# Side-chain edits in an antibody against a Viridibacillus esterase

A lone tyrosine, on a loop between helices rich in charged residues, was the only aromatic side chain at this site on an esterase from Viridibacillus. The binder was an antibody Fv, made of the variable domains of a heavy chain (HC) and a light chain (LC). All structures and binding outcomes described here were computed rather than measured.

Target sequence: MSKKFETELPEDYAELKKEANYTSSWRDRLSAVNELSTCKHPKVIDLLKNRMENDTVYKVQEAAYKALIAFGENIEPPKVQKFDIIKGTDKILIRVKKSLPADHTFEDFAGKLERMRLDVYDAYEGHKGKEFKTWLEQKWTSLNK

Starting design: VH: QVQLQESGPGLVKPSETLSLTCTVSGFSHSSLIIHWVRQAPGKGLEWLGVIDYEGDADYNTPFTSRLTISVDTSKNQFSLKLSSVTAADTAVYYCARGLYTSMKHWGQGTLVTVSS VL: EIVLTQSPDFQSVTPKEKVTITCRASQSVNDILHWYQQKPDQSPKLLIKHANTLLSGIPSRFSGSGSGTDFTLTINSLEAEDAATYYCQQRLLGTRTFGQGTKLEIK

Predicted structure:
Amino acid sequence: MSKKFETELPEDYAELKKEANYTSSWRDRLSAVNELSTCKHPKVIDLLKNRMENDTVYKVQEAAYKALIAFGENIEPPKVQKFDIIKGTDKILIRVKKSLPADHTFEDFAGKLERMRLDVYDAYEGHKGKEFKTWLEQKWTSLNK
Amino acid sequence: QVQLQESGPGLVKPSETLSLTCTVSGFSHSSLIIHWVRQAPGKGLEWLGVIDYEGDADYNTPFTSRLTISVDTSKNQFSLKLSSVTAADTAVYYCARGLYTSMKHWGQGTLVTVSS
Amino acid sequence: EIVLTQSPDFQSVTPKEKVTITCRASQSVNDILHWYQQKPDQSPKLLIKHANTLLSGIPSRFSGSGSGTDFTLTINSLEAEDAATYYCQQRLLGTRTFGQGTKLEIK
Repeated sequence: MSKKFETELPEDYAELKKEANYTSSWRDRLSAVNELSTCKHPKVIDLLKNRMENDTVYKVQEAAYKALIAFGENIEPPKVQKFDIIKGTDKILIRVKKSLPADHTFEDFAGKLERMRLDVYDAYEGHKGKEFKTWLEQKWTSLNK
Repeated sequence: QVQLQESGPGLVKPSETLSLTCTVSGFSHSSLIIHWVRQAPGKGLEWLGVIDYEGDADYNTPFTSRLTISVDTSKNQFSLKLSSVTAADTAVYYCARGLYTSMKHWGQGTLVTVSS
Repeated sequence: EIVLTQSPDFQSVTPKEKVTITCRASQSVNDILHWYQQKPDQSPKLLIKHANTLLSGIPSRFSGSGSGTDFTLTINSLEAEDAATYYCQQRLLGTRTFGQGTKLEIK
């Protein structure tokens, strides 16, 4: 069976491009990538290659990769980054922890991180998946302060 | 064209479970994010929850004990169940498709009245 | 929880006027603030995403601005068809919250 793809950009391409690049919501990027996966156009291919190579969240990289393979692109699977997906994560978390009263709870810490650095919070939620809160609490417990 | 259709009973008795279905039709993508929003008569919009195509749902805090949102991916059907209803749950119920953060495409809504 | 407070609740307006509606968040929502229009007996319609991004097909007389806690929706030259209730909406701390609404009527 041959797949049929749209060959013209959708009317809302400018919106989808912004959503595919929105650093504070990996789910929005994933949704935009999946919407664009029906459109085999050079601009879409370039955008999907960038998501596949550079996104902090593997689910987004994988969705972009699958779309590119379906388009017939000759590409390698995305590289999985197993260490610091954001440079300086520990320094960011320490700064957030220091901004809170000494007797704050983990819930206070997680909420403060989300308000101060939504991009960091979101990226690790996407990267860690269901283990995110457990991983974050372990980091919170082990940090200097 | 992607279309959303809410369906379910228009009248529900107090203490019973309100049950609604949102059917998504048209040219499909492999990924849908569906929100449920309600609007009591003469009142504003109230977000109830969201679900993705993998079945991961988030709920508005006041509803976490009474509300279940689910998906049947084989039928592109999304379901809402709200237990132990009272007159305060009388509203127009909408399903909406869009992004995780915003709701671009809305169904026409269905009025559910909670009355003896 | 984040509360969104809109001003005004109601405004009677004249066609061709510039109309400004405000939305104030009880805590910063960064730029994750969206605007919806709901005409009588219709479903809501998304107008603006992320404070200032106008959706395709929405007239250019609509614009949005703001960040953090203070946001505005502006209609530069009001048309009769703009009579509707307008809602702001945010998505932070795991939930979505709507403002109470602003109803515009044409004089």

Numbering runs sequentially along each chain rather than by an antibody convention. Binder residues carry the prefix HC or LC, and all others belong to the target. Each variant was compared with the baseline, the best design up to that point.

## HC L99->F

In the starting design, HC L99 of CDR-H3 rested against the target's helical residues E19 and D28. With phenylalanine in its place, predicted binding was greatly improved, and this variant became the baseline.

The ring kept the leucine's partners and also reached L16, S31 and A32. Elsewhere, LC I32 gained contact with Y22, and LC H50 formed a hydrogen bond to E19. The larger, flat side chain probably filled a partly nonpolar recess among the acidic residues more completely than leucine had.

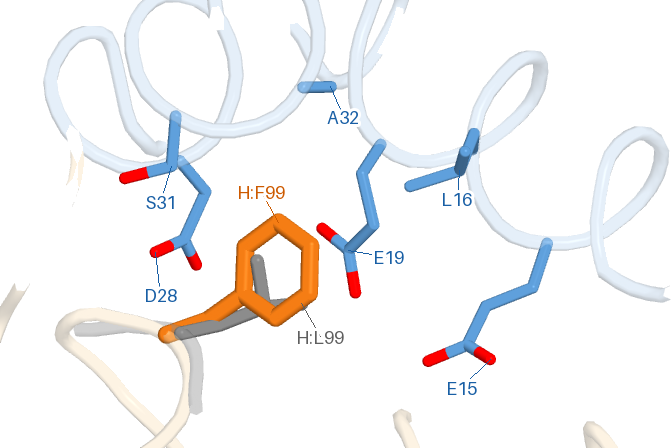
HC L99->F, with the old side chain in gray, the new one in orange, and target residues E15, L16, E19, D28, S31 and A32 in blue. Only one of the repeated predictions is pictured each time, with dashes for its possible hydrogen bonds; only those that persist from model to model count as bonds in the text.

## LC S28->K

LC S28, a CDR-L1 serine with no persistent target contact, was changed to lysine. Predicted affinity was higher, and the edit was carried forward.

The lysine found no lasting partner either, and the salt bridge from LC R91 to E114 was lost, so the contacts did not explain the gain. Long-range attraction to a largely acidic site was one possibility.

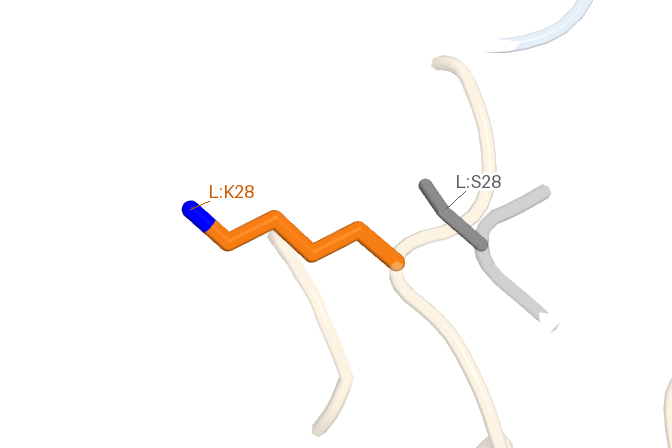
LC S28->K, with no target residue near enough to be drawn.

## LC T53->H

Histidine replaced LC T53 of CDR-L2, which had hydrogen-bonded to K18. Predicted binding was essentially unchanged, so the baseline kept its threonine.

The histidine lay against K18 without the hydrogen bond, and LC L93 lost its packing against E114. Contact between the ring and the long lysine side chain may have roughly compensated for these losses.

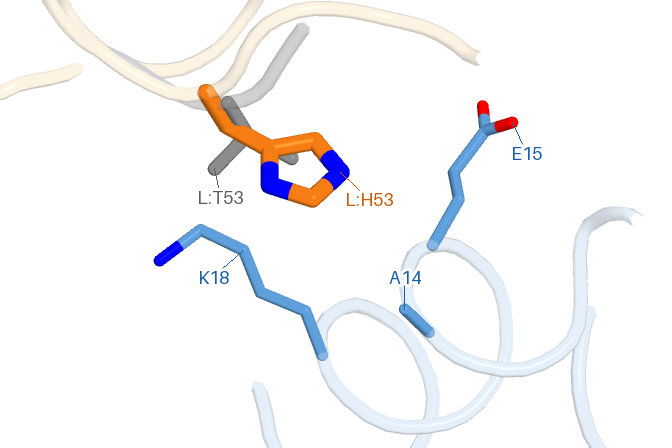
LC T53->H beside target residues A14, E15 and K18.

## LC K49->M

The framework residue LC K49 lay against E15 and formed salt bridges with E15 and E19. Exchanging it for methionine lowered predicted affinity, and the edit was set aside.

Methionine still touched both glutamates but could not pair with their charges. A backbone hydrogen bond appeared between LC S56 and E15, while that between LC G94 and E114 disappeared. Because methionine resembles lysine in length and flexibility, the comparison suggested that the positive charge was what mattered here.

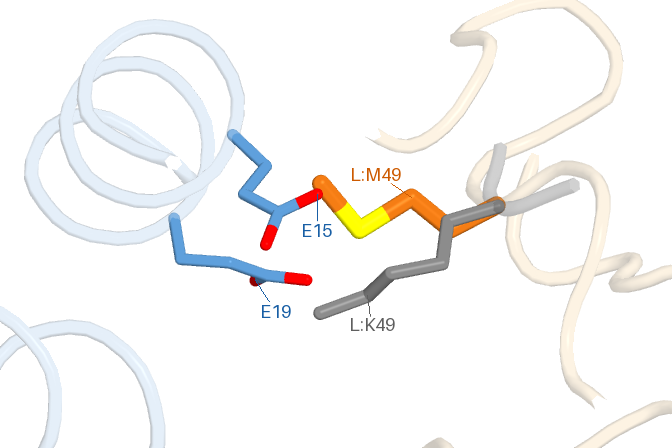
LC K49->M with target residues E15 and E19.

## HC F99->D

Aspartate was substituted for HC F99, whose ring contacted E19, D28, S31 and A32 in the baseline model. Predicted binding was sharply reduced, and phenylalanine stayed.

The complex could not be modelled reliably, so no new contacts could be assigned. A likely explanation was that aspartate removed the ring's packing surface while bringing a negative charge toward E19 and D28.

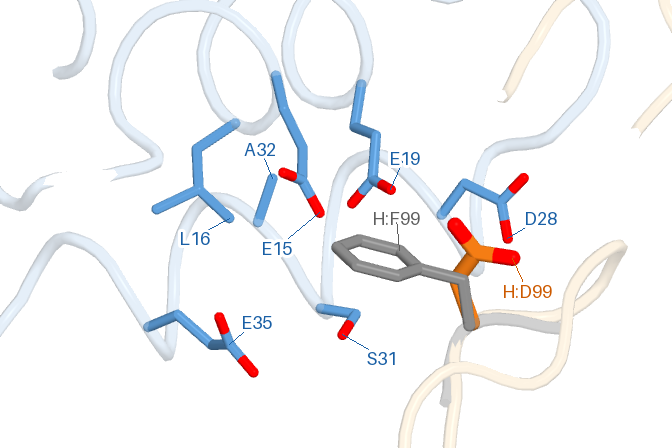
HC F99->D with target residues including L16, E19, D28, S31 and A32.

## LC L55->D

LC L55 in CDR-L2 only grazed E15. An aspartate at this position was expected to reduce affinity greatly and was not retained.

The new carboxylate sat close to that of E15, making repulsion the probable cause. The return of the salt bridge between LC R91 and E114 did not make up for it. Even a position with little direct contact could thus be sensitive to the charge placed there.

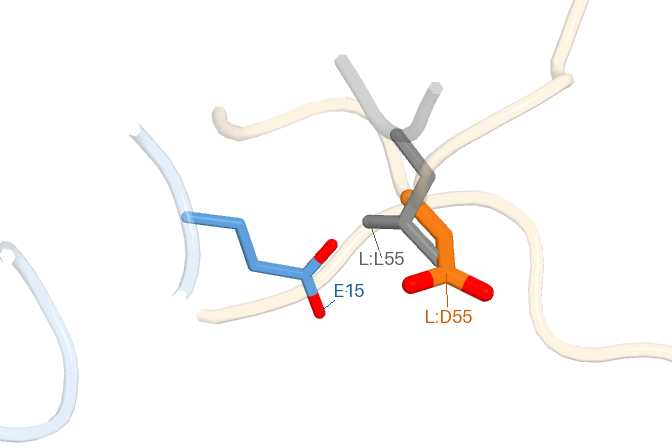
LC L55->D next to target residue E15.

## HC I33->Y

HC I33 in CDR-H1, which made only marginal contact with the target's S31, was changed to tyrosine. The edit was expected to enhance affinity, and it joined the baseline.

The tyrosine packed against R27. Further packing appeared between HC T101 and D28, LC K49 and E19, and LC L55 and E15, although HC R97 lost its salt bridge to E35. Aromatic rings often lie favorably against arginine, and the longer side chain probably reached a surface that isoleucine could not.

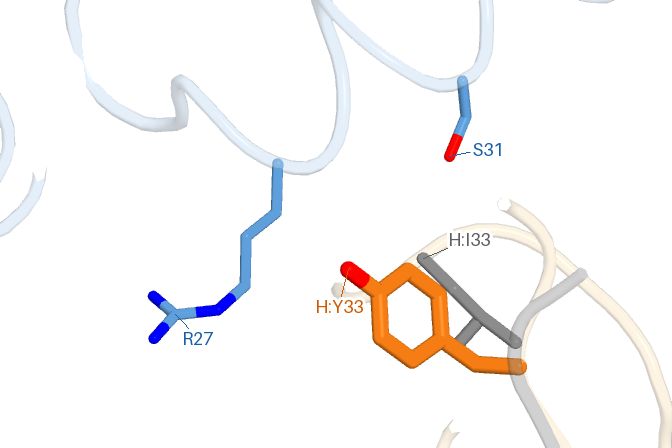
HC I33->Y with target residues R27 and S31.

## LC L93->W

In CDR-L3, LC L93 leaned on E114 and R115 and made a backbone hydrogen bond to E114. Tryptophan left predicted binding about the same, and the leucine was kept.

The backbone bond and the R115 contact survived, but neither LC W93 nor LC L92 packed against E114. The contact of LC D31 with Y22 and the hydrogen bond from LC N52 to K18 also lapsed. The extra bulk apparently offered no net advantage, while the backbone bond tolerated either side chain.

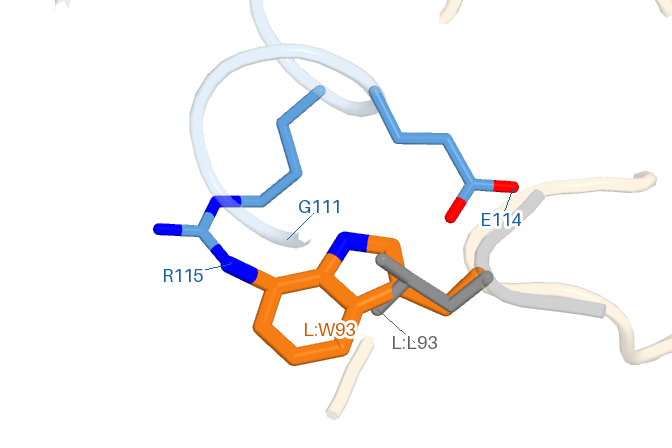
LC L93->W alongside target residues G111, E114 and R115.

## LC N30->F

Phenylalanine replaced LC N30 of CDR-L1, which had brushed Y22, S24 and L118. Predicted affinity hardly moved, and the baseline stood.

The ring settled against R115, M116 and L118, and LC R91 regained its salt bridge with E114. Why these additions brought no benefit was not evident from the contacts.

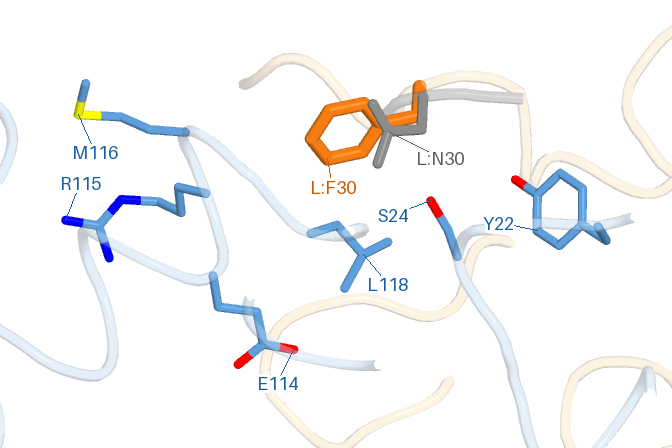
LC N30->F with target residues Y22, S24, E114, R115, M116 and L118.

## LC S56->N

LC S56 of CDR-L2 hydrogen-bonded to E11 and rested against both E11 and D12 in a target loop. With asparagine there, predicted binding was effectively unchanged, and the edit was not adopted.

Asparagine kept only a glancing contact with E11. LC Q27 gained packing against R115, whereas LC H50 lost its packing on E19, LC L55 its packing on E15, and LC N52 its hydrogen bond to K18. The serine's loop contacts probably contributed little, as is common for polar interactions that compete with water.

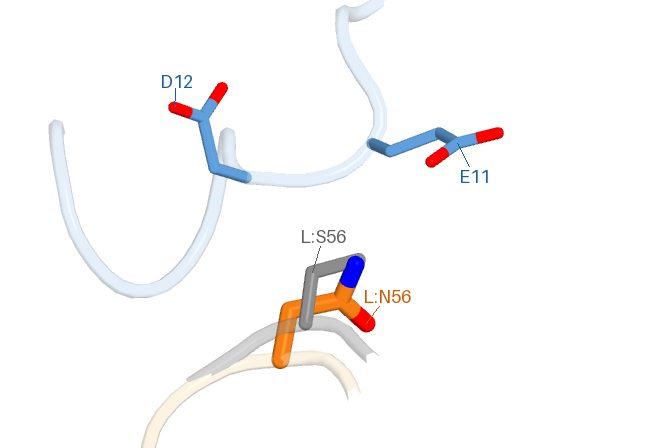
LC S56->N near target residues E11 and D12.

## HC F99->K

Lysine was placed at HC F99, where the ring now contacted L16, E19, D28, S31 and A32. Predicted affinity was much lower, so the baseline retained phenylalanine.

The lysine formed salt bridges with E19 and E35 and touched S31, but the packing against L16, D28 and A32 was gone. HC T101 also lost its packing against D28, and HC K104 its salt bridges with D12 and E15. Since both charges had fared poorly here, and leucine less well than phenylalanine, the position seemed to need nonpolar bulk despite its acidic surroundings.

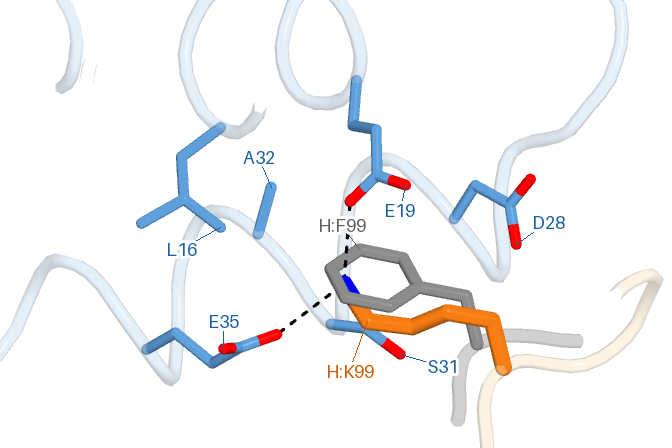
HC F99->K among target residues L16, E19, D28, S31, A32 and E35.

## LC N30->S

LC N30, lightly touching Y22, S24 and L118, was shortened to serine. No appreciable change in predicted binding followed, and asparagine remained.

Serine just reached Y22 and L118. The similar results for serine, asparagine and phenylalanine suggested that the interface depended little on this side chain.

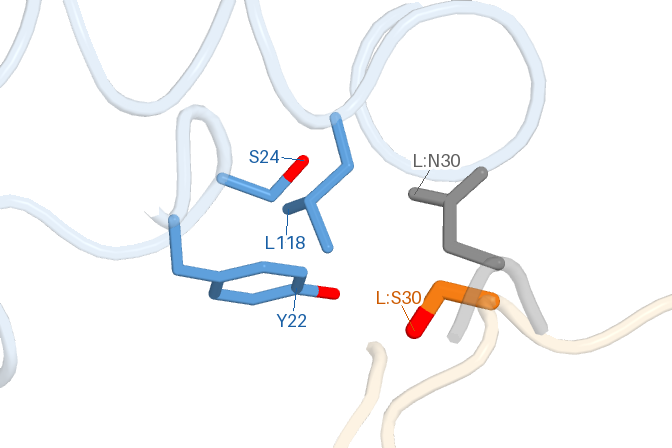
LC N30->S with target residues Y22, S24 and L118.

## LC S56->K

Lysine took the place of LC S56, which had hydrogen-bonded to E11 and contacted D12. This variant was about level with the baseline in predicted affinity and was not carried forward.

The lysine lay against E11 and formed a salt bridge with it, while HC S31 lost its hydrogen bond to N34. Together with the asparagine result, this implied a tolerant position, where an ion pair perhaps earned no more than it cost in lost hydration.

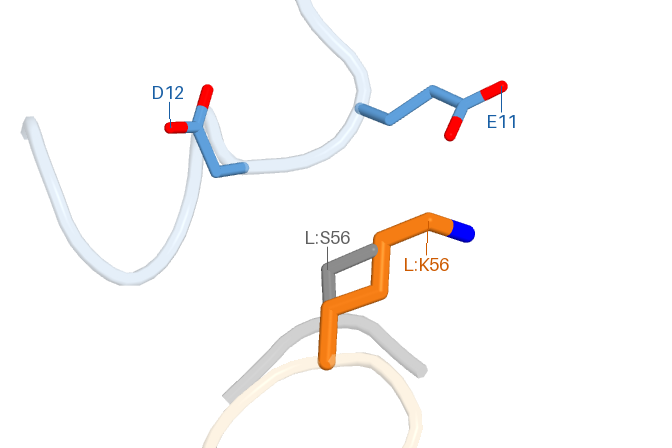
LC S56->K beside target residues E11 and D12.

## HC Y33->F

HC Y33 packed against R27, and changing it to phenylalanine removed only its hydroxyl group. Predicted binding was practically unchanged, leaving tyrosine in the baseline.

Phenylalanine preserved the R27 contact, although HC T101 no longer packed against D28. The earlier gain over isoleucine therefore probably came from the ring rather than the hydroxyl.

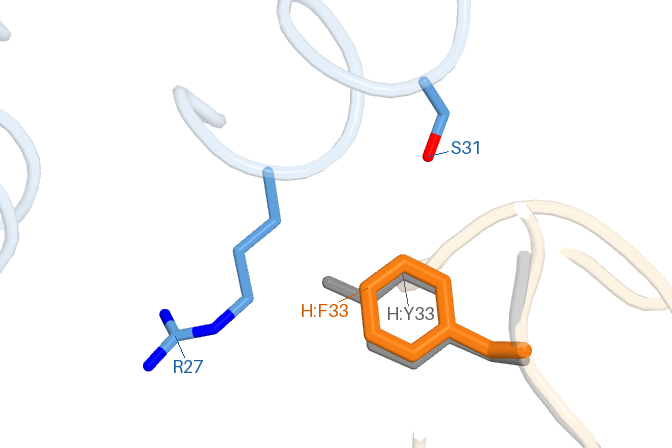
HC Y33->F with target residues R27 and S31.

## HC I33->Y/HC L99->F/LC S28->K

The best design of the series combined these three edits. Its predicted binding was greatly improved over the start, and its interface was modelled with confidence.

Final design: VH: QVQLQESGPGLVKPSETLSLTCTVSGFSHSSLYIHWVRQAPGKGLEWLGVIDYEGDADYNTPFTSRLTISVDTSKNQFSLKLSSVTAADTAVYYCARGFYTSMKHWGQGTLVTVSS VL: EIVLTQSPDFQSVTPKEKVTITCRASQKVNDILHWYQQKPDQSPKLLIKHANTLLSGIPSRFSGSGSGTDFTLTINSLEAEDAATYYCQQRLLGTRTFGQGTKLEIK

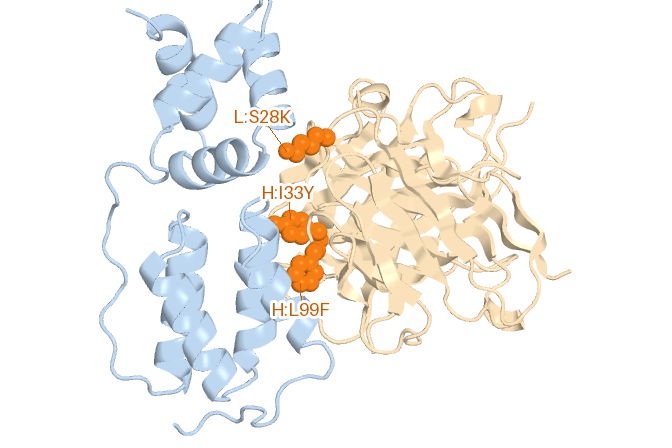
The whole final complex, with the target in pale blue, the binder in pale orange, and the side chains from HC I33->Y/HC L99->F/LC S28->K as orange spheres.

## What this target wanted from a binder

Above all, the predictions favored a large nonpolar ring at HC 99, seated against L16, E19, D28, S31 and A32. They also favored an aromatic residue at HC 33 against R27, either tyrosine or phenylalanine, and a positive charge at LC 49 beside E15 and E19. Lysine was preferred to serine at LC 28, though it had no direct partner.

Around these positions, HC Y100 and HC T101 hydrogen-bonded to D28, HC K104 paired with D12 and E15, and LC D31, LC I32 and LC H50 gathered around the lone tyrosine, Y22. These binder residues were never edited, so their individual importance remained untested. LC 30, LC 53, LC 56 and LC 93 accepted the replacements tried without gain.

The predictions argued against a charge of either sign at HC 99, an acidic residue at LC 55, and loss of the charge at LC 49. On this acidic site they favored charge matching only in particular places, with aromatic side chains supplying the packing against the helices.